# Side-chain swaps in a minibinder against a Bacillota PRD domain-containing protein

The target was a PRD domain-containing protein from Bacillota.

Target sequence: METLNNLKIKLNIKNEDFDEIVIEIKKIDIKLKEENIVLNEQFEIGLYSHMFSFIKRLKNNEKVMAISDEILSQLDEESIELSKSILKPLFSMYDVPIDMSEVALVAIHIQTVKENCMEGREIDG

Starting binder sequence: SEKLFRQLESSLVDLTNAIGDYEYLAEHGKKTAKVEKMLRILKRLRKELEKEIEKVYNEIVAAAQ

Predicted starting complex, target first:
């Protein structure tokens, strides 16, 4: 995917790390398409760059800050569930318990994509 | 604590990107009450995170003495 190649260059990602991460991102892309979630370039860059960071954190046994319940309360159940569906295989792959803070961060991206697609057919710049 | 510092900075980048997505929505005809509320929450959290990063940085500097 052209966006992924652009991110590799922008983030200066090594070939071996890139190849490994691309496999997982392609699985995510398939799952998003199954859910009729359409990414424009803005959201594609945001979600995929986040996934690079997340997978890197998994490989390095690193965590993000705890996400407040206030943020979780603003996220739609559908966004949270799709995020869990995307992240569960990755948490299992690295033998890491599910981290709801990571789930919430990805759900934010999913929710913004859904809001862009579902609430407005007119996208005015 | 240097690992904590890196983790907080990574979270700040992710939070800033999330804010960017919501700002994109607001600028492209989706400035709803829900979008504005989430922007307020995320921006407040970013400020809190920035304070925590400064606190952790100061602890690292103090420990190096």
């Amino acid at each position: 995917m052209e966006t992924l190649n652009n991110l590799k260059i922008k983030l200066n990602i090594k070939n071996e790390d890139f190849d490994e991460i691309v496999i997982e991102i392609k699985k995510i892309d398939i799952k998003l398409k199954e859910e009729n979630i359409v990414l424009n370039e803005q959201f594609e860059i945001g979600l995929y760059s986040h996934m690079f960071s997340f997978i890197k954190r998994l490989k390095n046994n690193e965590k993000v800050m705890a996400i407040s319940d206030e943020i979780l309360s603003q996220l739609d159940e559908e966004s949270i569930e799709l995020s869990k569906s995307i992240l569960k295989p990755l948490f299992s792959m690295y033998d890491v318990p599910i981290d709801m803070s990571e789930v919430a961060l990805v759900a934010i991206h999913i929710q913004t994509v859904k809001e862009n697609c579902m609430e407005g057919r007119e996208i005015d710049g | 604590s240097e690992k904590l510092f890196r983790q907080l900075e990574s979270s700040l980048v992710d939070l800033t990107n999330a804010i960017g997505d919501y700002e994109y929505l607001a600028e492209h005809g989706k400035k709803t009450a829900k979008v504005e509320k989430m922007l307020r929450i995320l921006k407040r959290l970013r400020k809190e995170l920035e304070k925590e990063i400064e606190k952790v940085y100061n602890e690292i500097v103090a420990a190096a003495q």

All structures and binding effects reported here were computed rather than measured.

## D21Y and K34R

Binder Asp21, in helix 1, touched target Phe43 and Thr112 and hydrogen-bonded to His109. Binder Lys34, in helix 2, formed salt bridges with target Asp76 and Glu115. Once both swaps were introduced, the predicted interaction persisted essentially unaltered. Tyr21 kept the same neighbours without the hydrogen bond, and Arg34 paired only with Glu115. The starting design remained the baseline.

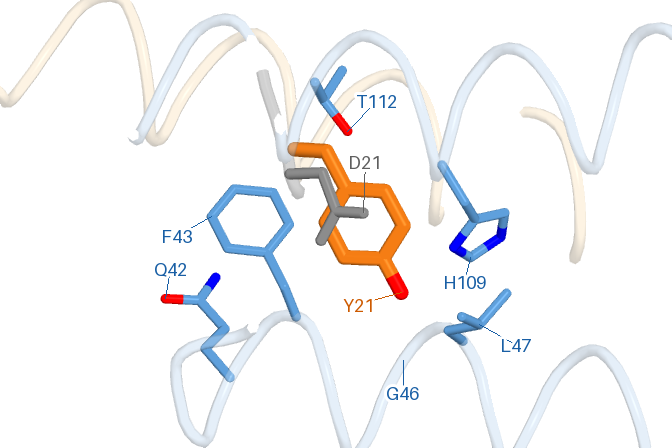
D21Y near target Phe43, His109 and Thr112, with the old side chain gray, the new one orange and target residues blue. In every panel, a dashed line is a polar contact in that particular model; the description keeps to bonds found in a majority of the models.

## Q7K

Binder Gln7, in helix 1, lay against target Lys63 and hydrogen-bonded to its backbone. The swap left predicted affinity about level and was not kept. Lys7 lost the bond but touched target Lys63, Val64 and Met65, which may have compensated.

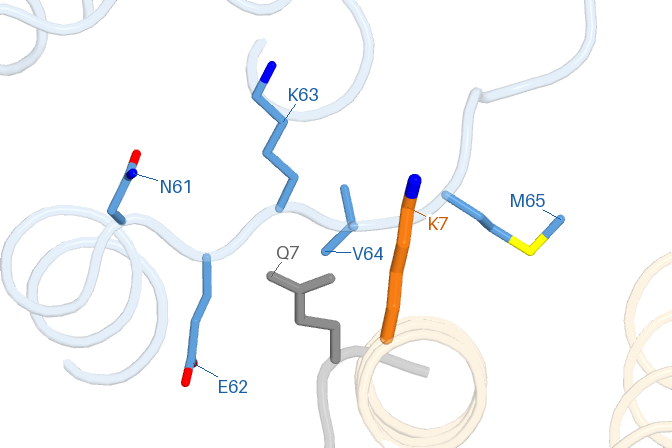
Q7K beside target Lys63, Val64 and Met65.

## L42M

Binder Leu42, in helix 2, rested on target Ile71. Given methionine, the binder was expected to bind worse, so the baseline stood. Met42 only grazed Ile71, and hydrogen bonds to target Asn40 and the Asn116 backbone disappeared elsewhere. Branched leucine probably fitted this hydrophobic spot better.

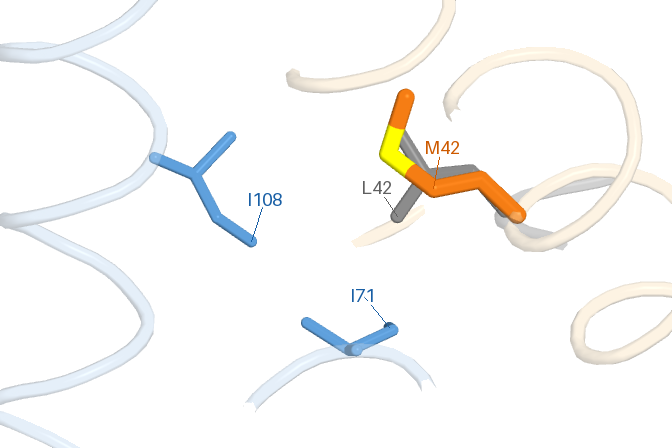
L42M with target Ile71 and Ile108.

## K30N

Binder Lys30, in the loop, touched target Glu119 and hydrogen-bonded to the side chain and backbone of Asn116. With K30N, the modelled grip loosened, and the swap was dropped. Asn30 merely brushed Glu119, apparently too short to bond with Asn116.

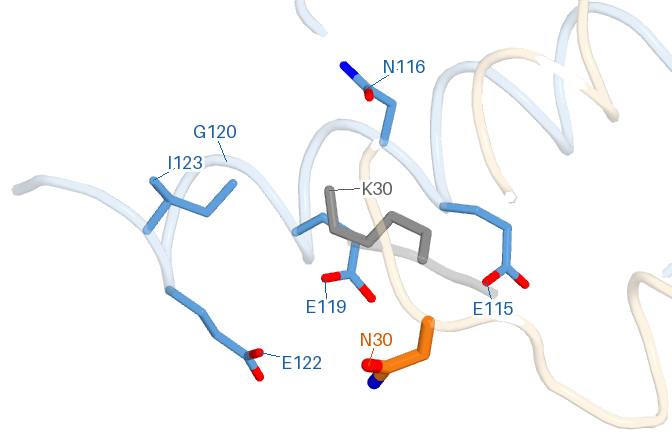
K30N near target Asn116 and Glu119.

## L45M and L49A

In helix 2, binder Leu45 contacted target Ile71, and Leu49 contacted target Met65. Once both were swapped, the predicted interaction strengthened, and this mutant became the baseline. Met45 reached Ile67 as well as Ile71, while Ala49 still touched Met65. A flexible chain beside a small one may have suited this hydrophobic patch, although neither swap was tested alone.

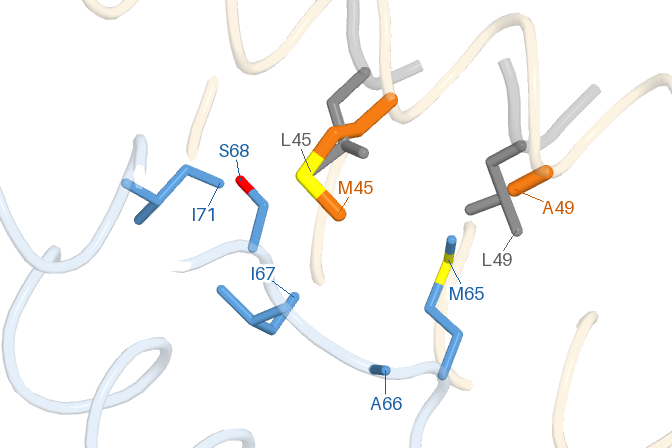
L45M and L49A with target Met65, Ile67 and Ile71.

## R6E and S11L

In helix 1, binder Arg6 lightly touched target Glu62, while Ser11 met target Met65 and hydrogen-bonded to its backbone. The swaps lowered predicted affinity and were discarded. Glu6 put a like charge near Glu62, Leu11 touched Met65 without the bond, and binder Asp14 lost its salt bridge to target Arg57. Either repulsion or the lost bonds could have been responsible.

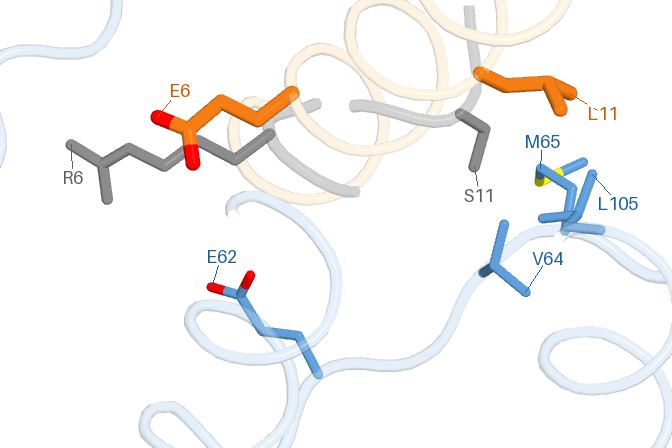
R6E and S11L near target Glu62 and Met65.

## M38H and I41Y

In helix 2, binder Met38 lay against target Ile71, Gln74 and Leu75, and Ile41 against target Glu70 and Ile71. Given both swaps, the binder was expected to bind far worse, and neither was retained. His38 hydrogen-bonded to Gln74 and Tyr41 touched Glu70 and Gln74, but neither reached Ile71 or Leu75. The loss of hydrophobic cover was a plausible cause.

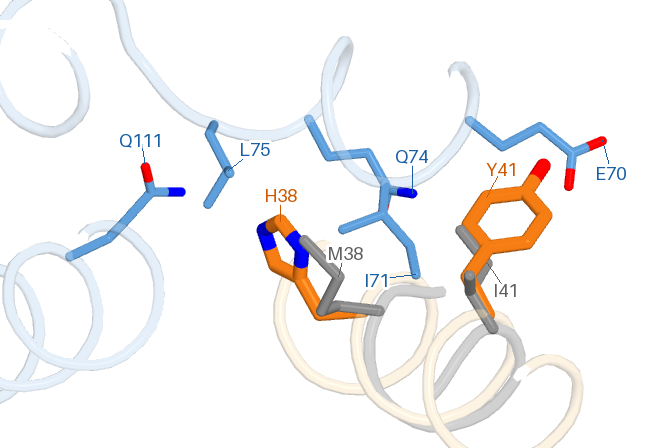
M38H and I41Y with target Glu70, Ile71, Gln74 and Leu75.

## A49S

Binder Ala49 touched target Met65. With serine there, the modelled grip weakened, so alanine stayed. Ser49 made no lasting target contact, although helix 1 gained contacts with Met65. A polar hydroxyl probably suited the methionine less than a plain methyl did.

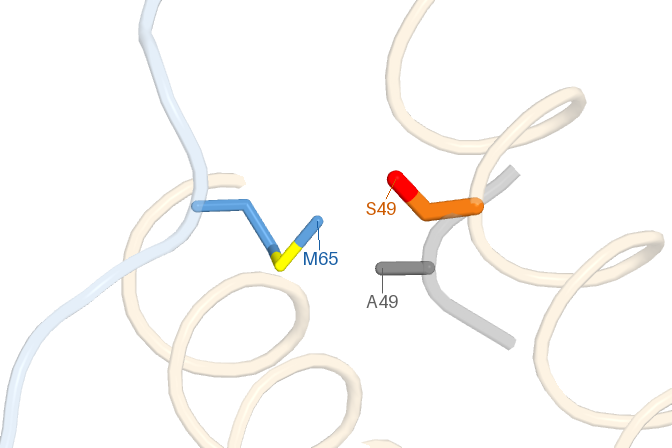
A49S beside target Met65.

## A18Q

Binder Ala18, in helix 1, sat against target Ile108. Once glutamine was introduced, the predicted interaction weakened sharply, and the mutant was set aside. Gln18 hydrogen-bonded to target His109 and the Leu105 backbone, but binder Asp21 lost its bonds to His109 and Thr112. The larger side chain probably crowded the site and displaced its neighbour.

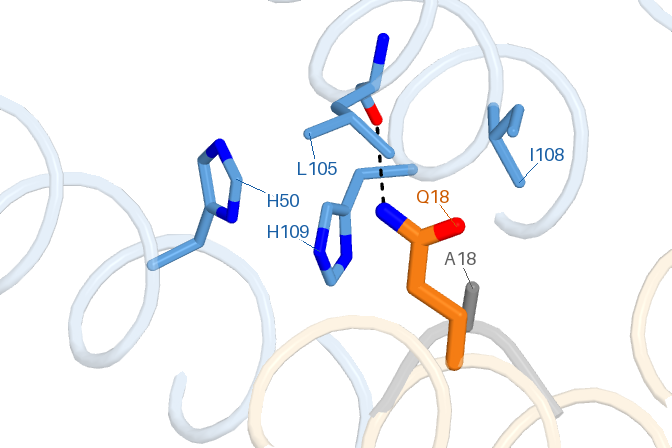
A18Q among target Leu105, Ile108 and His109.

## T32S

Binder Thr32, in the loop, grazed target Glu122. The swap reduced predicted affinity and was not adopted. Ser32 had no persistent target contact, but so marginal a change in contacts did not explain the result.

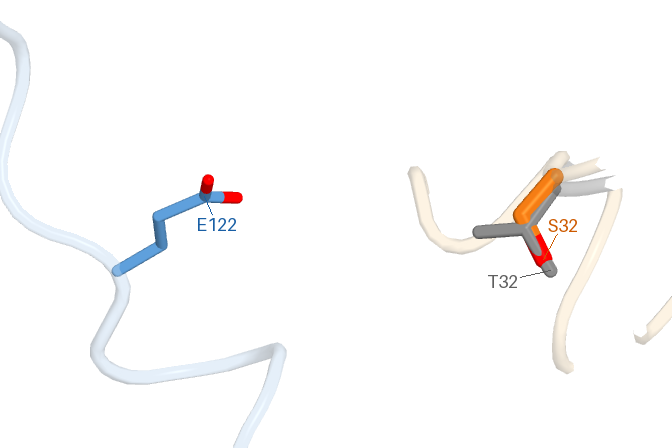
T32S near target Glu122.

## Y24H and L42Y

Binder Tyr24, in helix 1, hydrogen-bonded to target Asn40 and lay against Gln42 and Phe43. Binder Leu42 lightly touched target Ile71 and Ile108. Given both swaps, the binder was expected to bind far worse, leaving the baseline in place. The complex could not be modelled reliably, so the new contacts and each swap's share remained unknown.

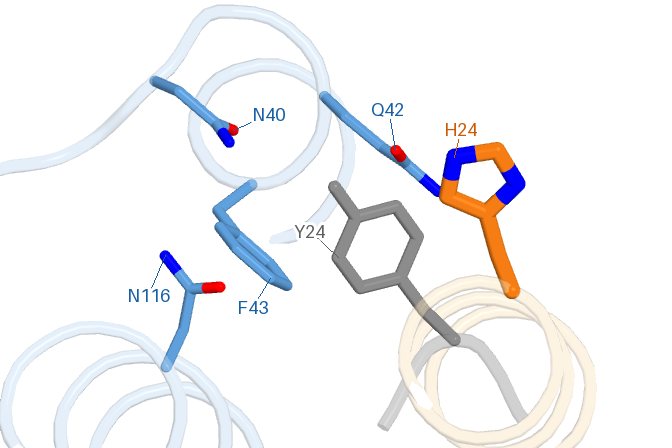
Y24H with target Asn40, Gln42 and Phe43.

## I41D

Binder Ile41 contacted target Glu70 and Ile71. With aspartate there, the modelled grip tightened, and this mutant became the baseline. Asp41 and the backbone of binder Met38 both gained hydrogen bonds to target Gln74. These apparently outweighed the like charge near Glu70 and the loss of the salt bridge from binder Arg44 to that glutamate.

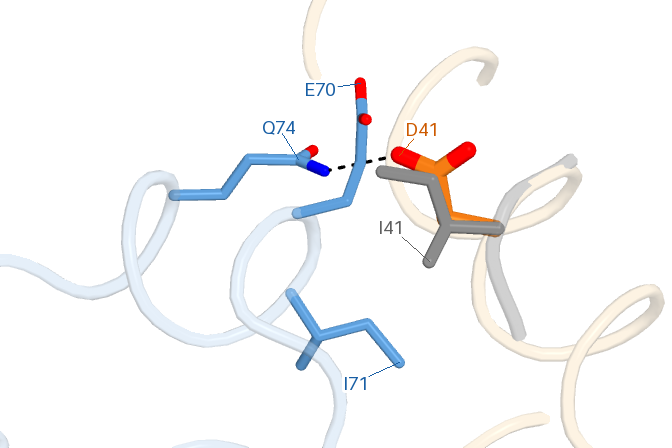
I41D with target Glu70, Ile71 and Gln74.

## K37S

Binder Lys37, in helix 2, formed a salt bridge with target Glu70 and touched Gln74. Once serine was introduced, the predicted interaction stayed much the same, and lysine was retained. Ser37 hydrogen-bonded to Gln74, perhaps offsetting the lost salt bridge.

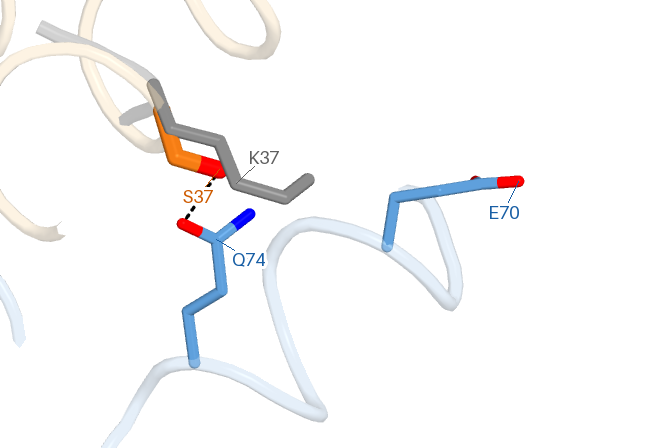
K37S near target Glu70 and Gln74.

## Y22D

Binder Tyr22, in helix 1, covered target Ile108 and Thr112. The swap lowered predicted affinity and was dropped. Asp22 hydrogen-bonded to Thr112 but left Ile108, and binder Asp21 lost its hold on Thr112. A short, charged group was probably a poor substitute for a ring on this partly hydrophobic surface.

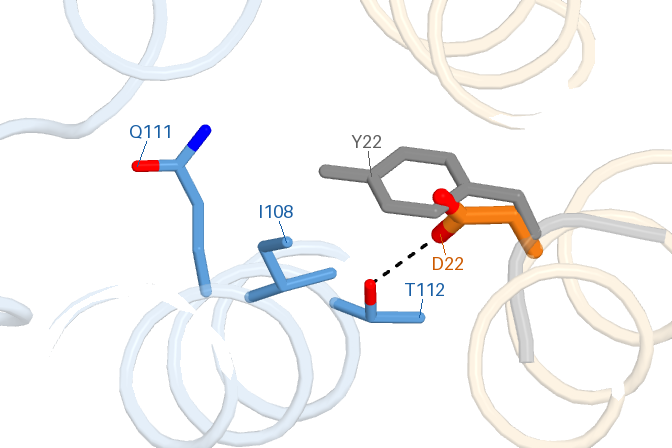
Y22D beside target Ile108 and Thr112.

## D21S

Binder Asp21 now touched target Phe43 and hydrogen-bonded to His109 and Thr112. Given serine, the binder was expected to bind about as well, so the baseline stood. Ser21 kept these neighbours and the His109 bond, suggesting that negative charge was dispensable here.

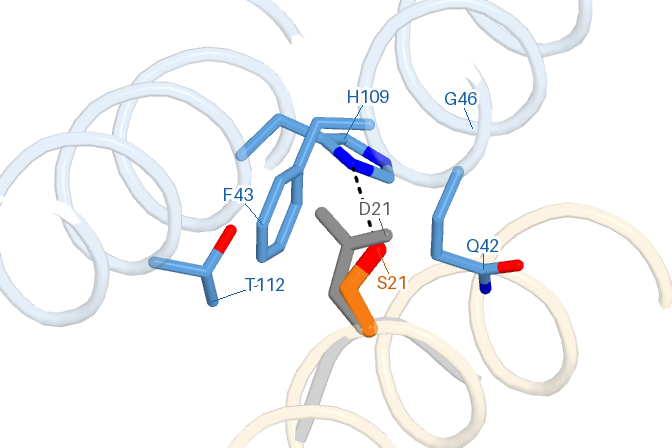
D21S among target Phe43, His109 and Thr112.

## S11L and Y24E

Binder Ser11 hydrogen-bonded to the target Met65 backbone, while binder Tyr24 bonded to target Asn40 and touched Gln42 and Phe43. With both swaps, the modelled grip was far weaker, and neither was kept. Leu11 again touched Met65 without the bond, Glu24 retained only Gln42, and binder Lys3 lost its target contacts. Removing the ring from Phe43 may have added to the cost of the lost bonds, but the swaps were not separated.

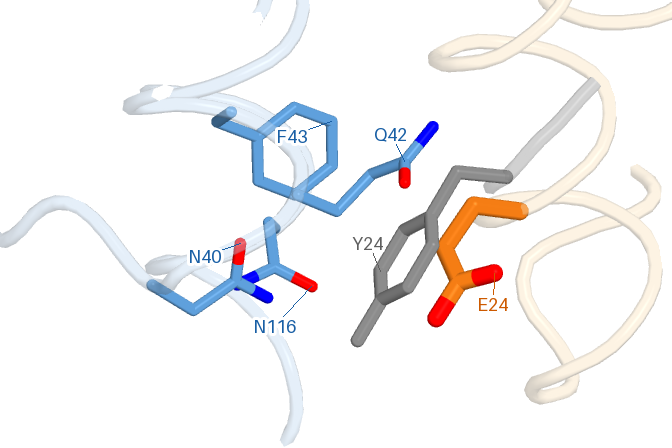
Y24E with target Asn40, Gln42 and Phe43.

## K3N and L15V

In helix 1, binder Lys3 touched target Glu62 and hydrogen-bonded to the Asn61 backbone, while Leu15 grazed target Met65 and Leu105. Once both were swapped, the predicted interaction was little changed, and the baseline stood. Asn3 only brushed Glu62, and Val15 made no lasting contact. The old contacts may have been minor, or offset by a new hydrogen bond from binder Asn17 to target Ser49.

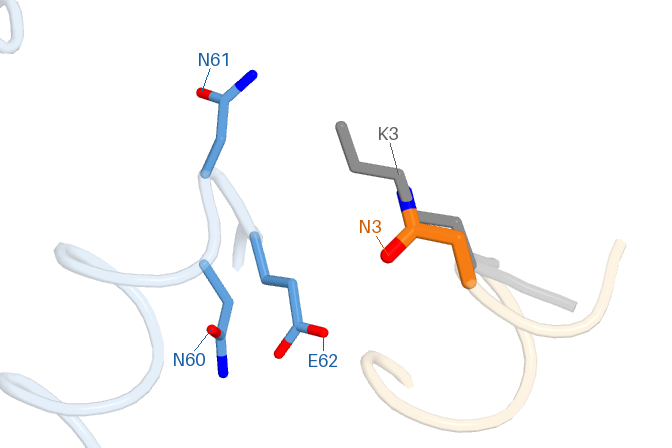
K3N near target Asn61 and Glu62.

## Q7E and D21N

Binder Gln7 touched target Glu62 and Lys63 and hydrogen-bonded to the Lys63 backbone. Binder Asp21 touched target Phe43 and bonded to His109 and Thr112. The swaps raised predicted affinity, and this mutant became the baseline. Glu7 kept the same contacts, while Asn21 exchanged the Thr112 bond for one to target Gln42. Binder Asn17 bonded to the target Gly46 backbone, and binder Arg44 regained its salt bridge with target Glu70. This wider polar network may have explained the gain, though neither swap was isolated.

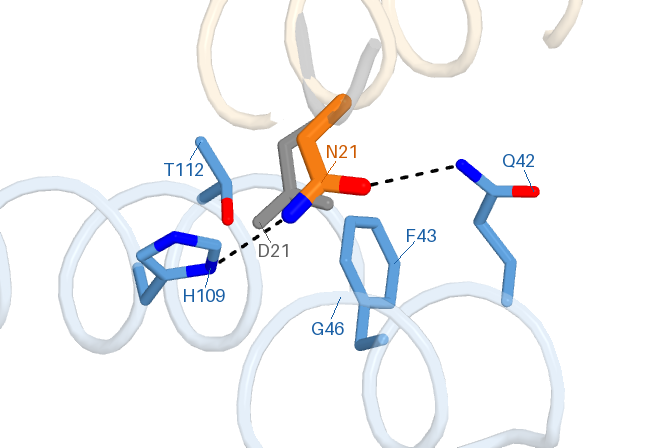
D21N among target Gln42, Phe43, His109 and Thr112.

## The final design

The best design carried Q7E, D21N, I41D, L45M and L49A. It was predicted to bind far better than the starting design, with a confidently modelled interface.

Final binder sequence: SEKLFRELESSLVDLTNAIGNYEYLAEHGKKTAKVEKMLRDLKRMRKEAEKEIEKVYNEIVAAAQ

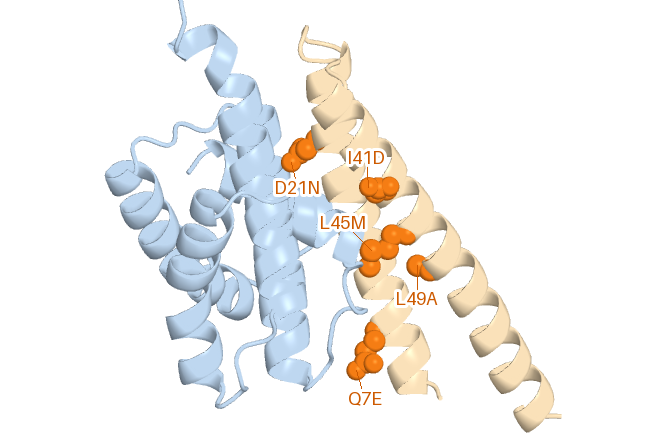
The final complex, with the target pale blue, the binder pale orange and side chains that differ from the start as orange spheres.

## What the predictions favored

The predictions favored nonpolar cover of target Met65, Ile67, Ile71 and Leu75 by binder Met38, Leu42, Met45 and Ala49. In helix 1, they favored a small residue at 18 and an aromatic ring at 22, both facing target Ile108. Tyr24 against target Phe43 also appeared valuable, although it was only replaced alongside other swaps.

Among polar contacts, they favored a long hydrogen-bond donor at binder position 30 for target Asn116, and aspartate at 41 for target Gln74. Binder Ser11 held the target Met65 backbone, and binder Asp14 engaged target His50, Ser53 and Arg57, though neither was tested alone. Binder positions 7, 21 and 37 tolerated several side chains, with Glu7 and Asn21 together the best combination tried.

The predictions argued against bulk at binder position 18, shorter side chains in the loop, methionine at 42, and polar replacements at 22 or 49. New hydrogen bonds did not rescue mutants that gave up hydrophobic cover or appeared to crowd a neighbour.